User: The target is a bacterial RNA ligase domain-containing protein: MKKMPTLFVREFEANHKIIIHNEVTSSCEWVLNGDGIATEKIDGACCAIFDGRYWRRYDAKRGKPIPENAVLCQPEADAVTGHLPCWVPVTTNPADKWYLEALQNSNISLTDDGTYEAVGPHFQSNPYNHDKDIIVKHGSIILDLPDRSFEGIREFLNTHYIEGIVFHRGNGEMCKIKRSDFGFPWMNSKR

The starting design is a 65-residue minibinder: NEAEERTKLYILYLIEELQDAQRYLQNAEEMGNPDPELIRMYEARVAELEALLKQAEAEDAGFQQ

Computed backbone of the complex, before any changes:
Amino acid sequence: MKKMPTLFVREFEANHKIIIHNEVTSSCEWVLNGDGIATEKIDGACCAIFDGRYWRRYDAKRGKPIPENAVLCQPEADAVTGHLPCWVPVTTNPADKWYLEALQNSNISLTDDGTYEAVGPHFQSNPYNHDKDIIVKHGSIILDLPDRSFEGIREFLNTHYIEGIVFHRGNGEMCKIKRSDFGFPWMNSKR
Amino acid sequence: NEAEERTKLYILYLIEELQDAQRYLQNAEEMGNPDPELIRMYEARVAELEALLKQAEAEDAGFQQ
């Protein structure tokens, strides 16, 4: 899964405050044309099922080796961050145990191909207060978002306490917009 | 120029990552049964991001004259 653009253009101020503008990112114009499905952005750790295997996201840092058996999400490192996102197999290594527990607790088949978000006590400090780790399929929580304008999305995120929205075009194209992009708090945000 | 714009986009990325890491650290400290290893991991991530951000800001200042 490639790195996902943000729906609207952003910048920063000297105090590290992010400022979002009513200007759509050029690769995301299809959203404002009514294309694609609005879904809940889930605050967790990205993982996937494909080729009969279970994978976790790993962003290889500039100058660091690519993990063995990795599957690249894009052909080259990101021009801005220098990171190369990839899928690495979830193994029996101790570092992977929470991903394995999340899969087991969810009873999801290794034939259910797709991308998922791992959530629970060991992922992103348990923002949803789950009793145990689980995985949730991306795009499975569809939102009723009738107004896709800048103002409509801002109001939706102001009145619905979710991390954000991921728009799925259905052809693999996606874009995101977060509650925090508008300056609204999310789970002890220091903005 | 392209180098200046790329540096500003990188700073924006680092700010967002730092805010997330600080939020996760605070949440981990406030859990009912705090895990010291998880807290140490997030503390290390915050320190790493602060260092990267300072470096990127210095590069950006070089473009500003």

How does it sit?

Expert: Helix 1 makes most of the contacts. Its early residues rest on target V80, T81 and F12. Further along, binder E16 forms salt bridges with target R10 and K178, while binder R23 and Y24 engage target D43. Helix 2 reaches target H16 and K61. Every structure and outcome here is computed, and no binder has been made or assayed.

User: What does I11→V + R23→H do to the binder?

Expert: The predicted effect is strongly negative. Position 11 still touches target F12, but the shorter, mostly neutral histidine loses arginine's salt bridge to target D43 and its hydrogen bond to the W186 backbone. The binder also shifts.

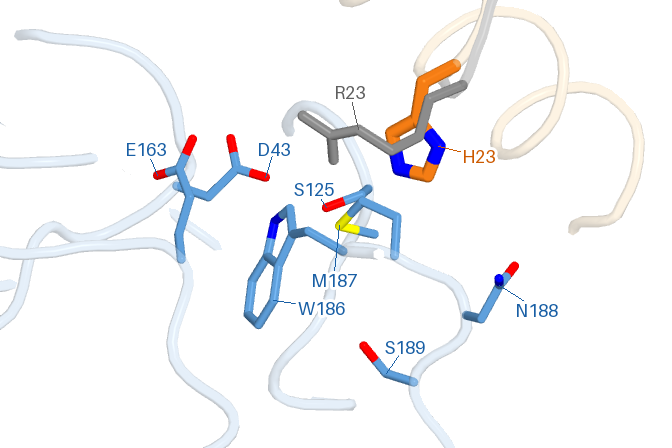
R23→H near target D43, W186 and M187, with the old side chain gray, the new orange and target residues blue. Dashes in these pictures mark polar contacts in a single prediction; the discussion ignores those that don't recur across predictions.

User: And I15→F + E16→K?

Expert: These are expected to reduce affinity sharply, leaving no reliable binding mode. Phenylalanine may crowd the site at target F12, H16 and I18, while lysine probably repels target R10 and K178, which glutamate attracted.

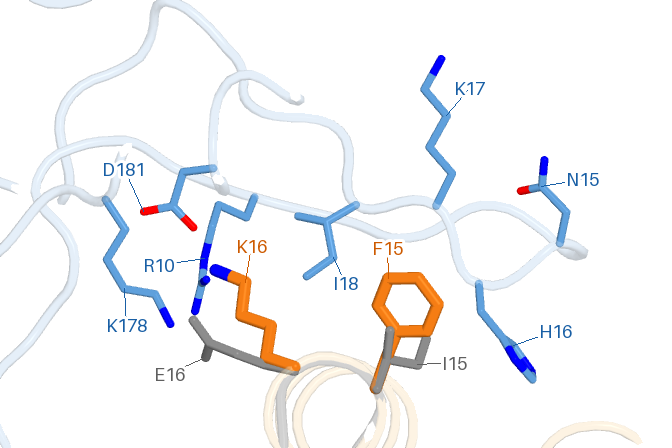
I15→F + E16→K overlaid on the earlier pose, near target R10, H16 and K178.

User: How about Q19→E + M31→A?

Expert: That design is far inferior by the score, and its placement is uncertain. Q19 hydrogen-bonded to the target H16 backbone, and glutamate lacks its amide donor, which may matter. Loop residue M31 only grazed target P121.

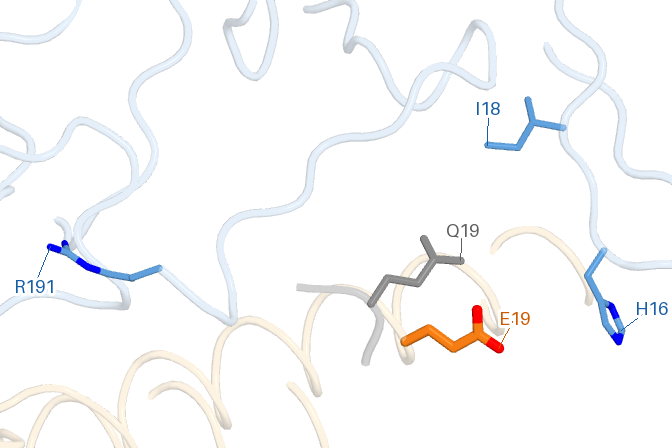
Q19→E near target H16 and I18.

User: What about N27→L + E57→D?

Expert: The predicted effect is positive, and this becomes the current lead. Asparagine touched target S125; nonpolar leucine also covers P127 and M187. The shorter D57 keeps its hydrogen bond to target H16 and now lies against it. Binder R23 gains a salt bridge with target E163. Neither mutation can be credited alone.

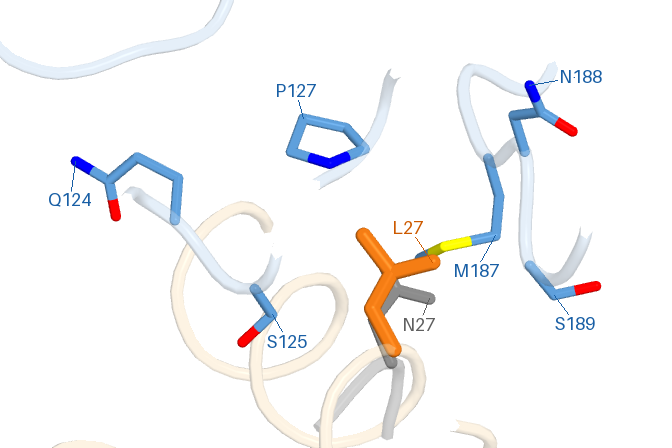
N27→L near target S125, P127 and M187.

User: What follows from L12→K + Y13→L + R23→H?

Expert: Binding is predicted to diminish greatly, with no dependable pose. The mutations put charge where leucine met target F12, remove tyrosine's hydrogen bond to target H83, and take away the arginine bridging target D43 and E163.

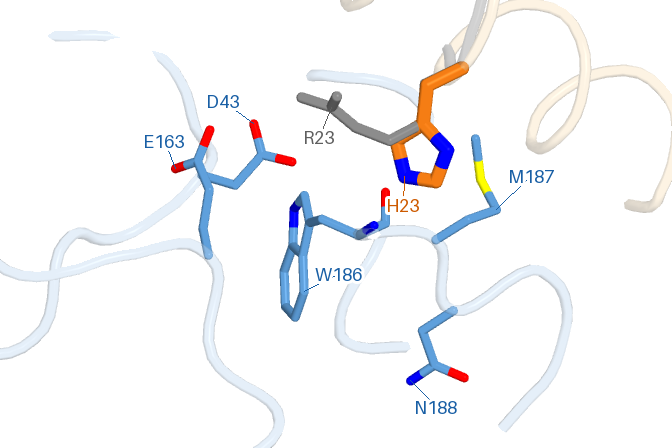
R23→H overlaid on the earlier pose, near target D43 and E163.

User: And N33→D + L38→N?

Expert: By the score this is far inferior, and it finds no convincing placement. Loop residue N33 had no lasting target contact and L38 only brushed target S125, so the contacts don't explain it.

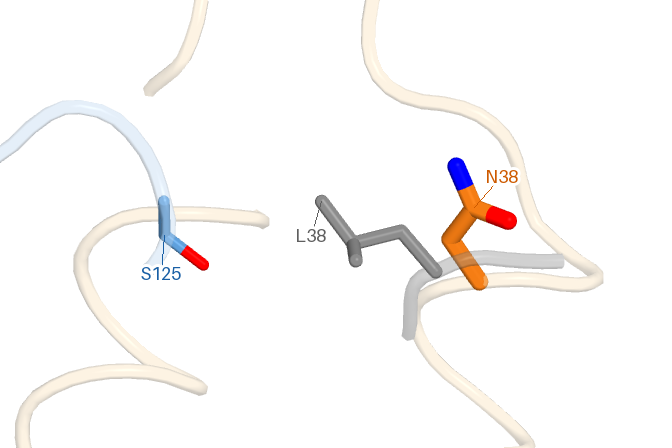
L38→N overlaid on the earlier pose, beside target S125.

User: How does Y42→Q + D57→Q fare?

Expert: A large drop in affinity is expected, and the pose is unresolved. On helix 2, Y42 hydrogen-bonded to target Q124 and D57 to target H16. Glutamine can hydrogen-bond too, so the lost ring or charge may be what matters.

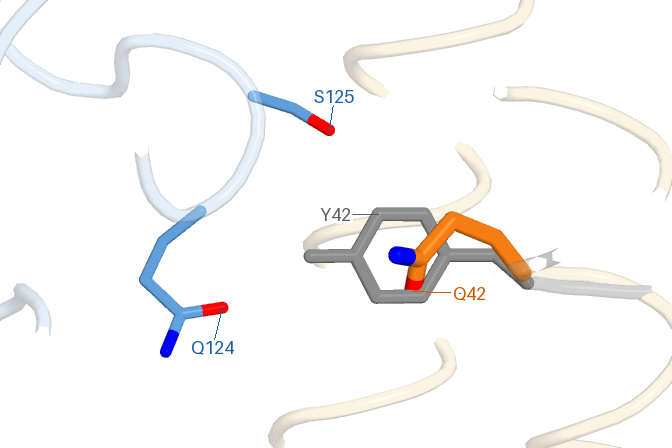
Y42→Q overlaid on the earlier pose, near target Q124 and S125.

User: What about L27→D + E30→N + D57→N?

Expert: The predicted effect is very negative, with no trustworthy pose. Aspartate probably suits target P127 and M187 poorly compared with leucine. The other mutations neutralize the acids beside target K190 and H16.

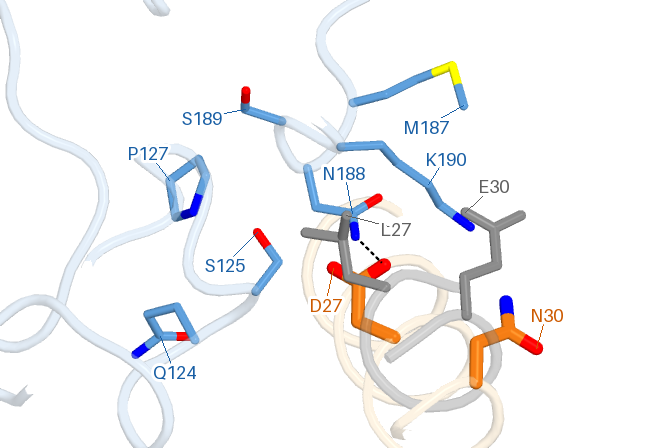
L27→D + E30→N near target P127, M187 and K190.

User: And R6→L + D60→S?

Expert: These are predicted to diminish binding severely, leaving the placement unclear. R6 lay against target A79 and V80, which could seemingly accept leucine, and D60 hardly reached target F12. The contacts offer no clear cause.

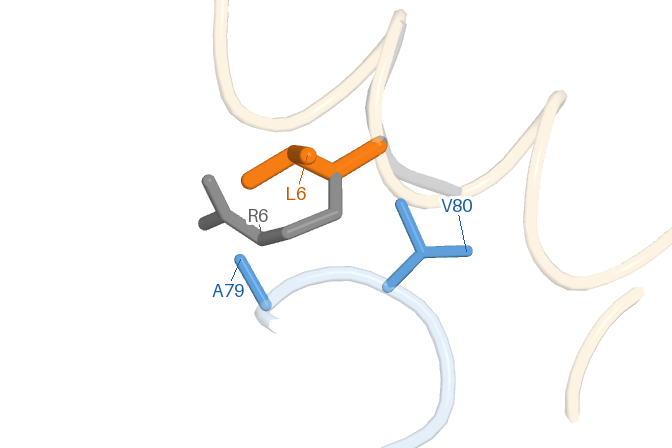
R6→L overlaid on the earlier pose, near target A79 and V80.

User: What does Y13→R + I15→L + Y24→R do?

Expert: It is far inferior by the score. R13 and R24 form salt bridges with target D78 and D43, and L15 keeps isoleucine's contacts. However, hydrogen bonds to target H83 and S125 disappear, as does binder R23's bridge to target E163. New charge pairs apparently don't compensate.

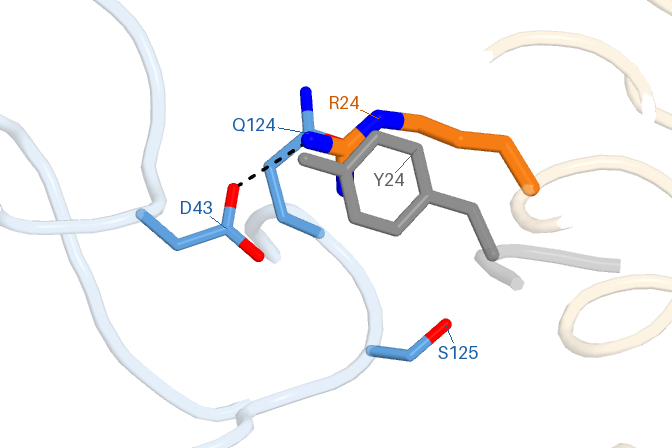
Y24→R near target D43, Q124 and S125.

User: How about K8→I + Y24→L + L53→M?

Expert: Affinity is expected to fall steeply, and no reliable pose emerges. Leucine cannot supply tyrosine's hydrogen bond to target D43. The other mutations alter side chains touching target F12 and H16, so the cause may be shared.

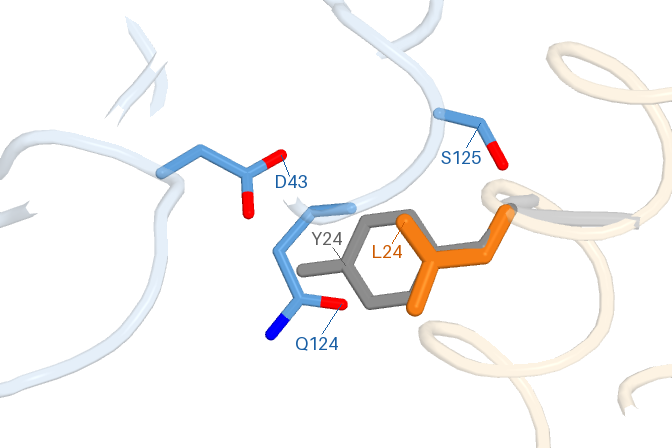
Y24→L overlaid on the earlier pose, near target D43 and Q124.

User: And E16→V + Q26→N?

Expert: The predicted effect is heavily negative, with the binding mode uncertain. Q26 only skimmed target M187 and S189, so the likelier cause is valine's inability to form salt bridges with target R10 and K178.

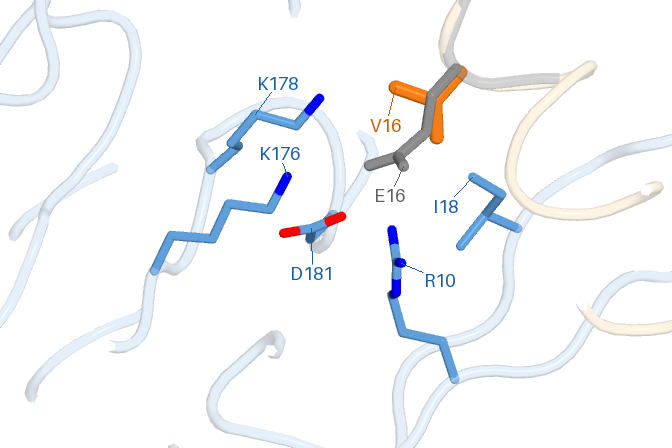
E16→V overlaid on the earlier pose, near target R10 and K178.

User: What about L38→N + Y42→W + R45→E?

Expert: This is expected to enhance affinity and becomes the current lead. N38 and W42 both hydrogen-bond to target S125, and W42 lies against target Q124 where tyrosine made a hydrogen bond. Binder M31 now touches target S125 too. Position 45 has no persistent contact before or after. L38→N fared badly alongside N33→D, so its company evidently matters.

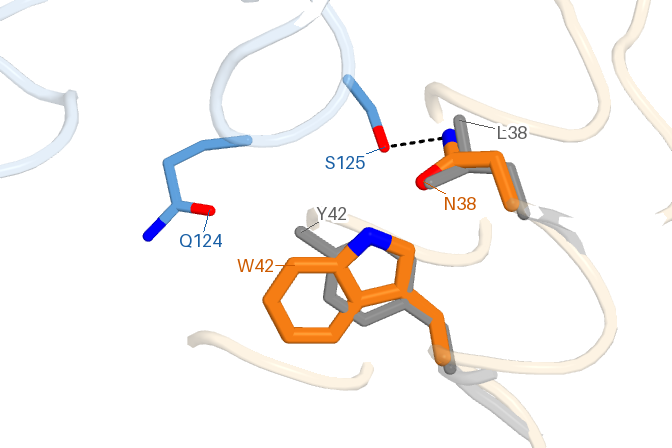
Y42→W + L38→N near target Q124 and S125.

User: How does L9→F + R23→Y + E29→K fare?

Expert: It is predicted to diminish binding greatly. F9 loses leucine's contact with target V80. Y23 hydrogen-bonds to target S125 and the M187 backbone but gives up both salt bridges. The binder shifts, and its Y24 leaves target D43. Position 29 still makes no lasting contact.

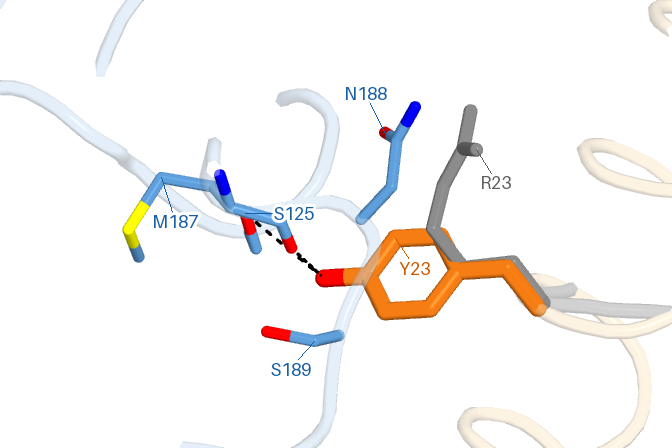
R23→Y near target S125 and M187, with the old binder overlaid on the new pose.

User: And E29→R + D57→Q + D60→V?

Expert: That design is far inferior by the score and lacks a dependable pose. Only D57 had a firm contact, with target H16. Every design with an amide there does poorly, suggesting a preference for an acid, though other mutations always accompany it.

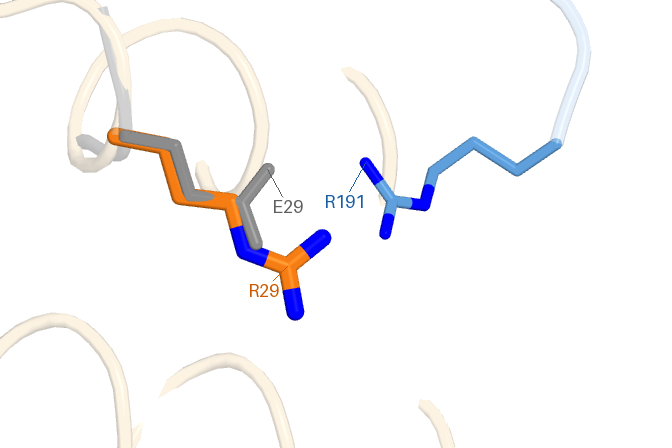
E29→R overlaid on the earlier pose, near target R191.

User: What does L27→N + E29→Q + W42→F do?

Expert: The predicted effect is negative. N27 keeps target S125 but loses P127. Phenylalanine lacks tryptophan's ring NH and only grazes target Q124 and S125, without a hydrogen bond. Q29 remains out of steady contact.

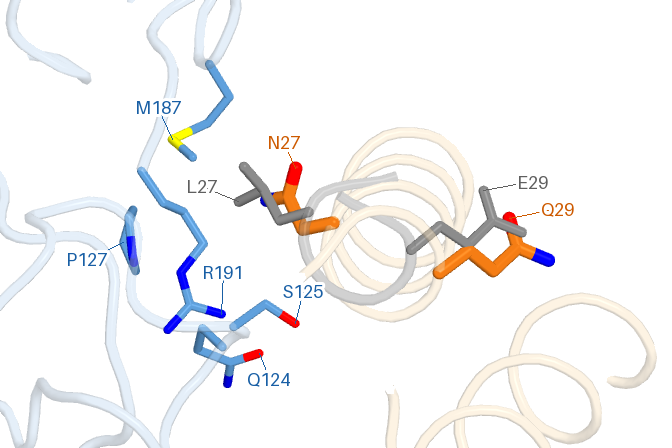
L27→N + E29→Q near target S125, P127 and R191.

User: How about I15→L + Y24→N?

Expert: These are expected to reduce affinity substantially. L15 still meets target F12, H16 and I18, but the small N24 loses target D43 and S125 and scarcely reaches Q124. Binder R23 also loses target E163 and M187. The missing tyrosine is the likelier cause.

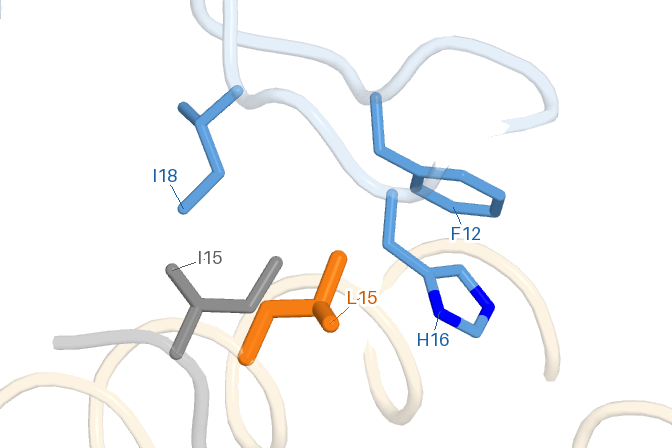
I15→L near target F12, H16 and I18.

User: Which design is best overall, and what does this target want?

Expert: The best carries N27→L + L38→N + Y42→W + R45→E + E57→D. It is far superior to the start by the score, with a confidently predicted interface: NEAEERTKLYILYLIEELQDAQRYLQLAEEMGNPDPENIRMWEAEVAELEALLKQADAEDAGFQQ

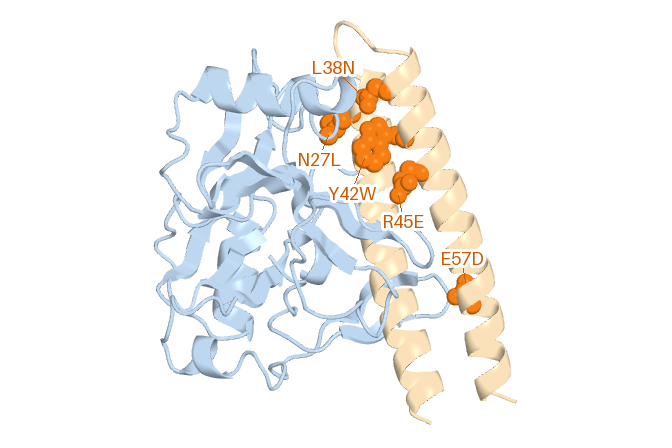
The final complex, target pale blue and binder pale orange, with side chains differing from the start as orange spheres.

Mutations always came in groups, so single-position preferences are inferences. On helix 1, the predictions favor glutamate at 16 for target R10 and K178, arginine at 23 for target D43 and E163, and tyrosine at 24 for target D43 and Q124. They favor keeping L9, Y10 and Y13 against the target loop at V80 and T81, aliphatic residues at 11, 12 and 15 around target F12, and leucine at 27 beside target P127.

On helix 2, they favor asparagine at 38 with tryptophan at 42, both hydrogen-bonding to target S125, and an acid at 57 for target H16. They argue against removing the charge at 16 or 23, replacing the tyrosine at 24 even to gain a salt bridge, and putting polar residues at 27.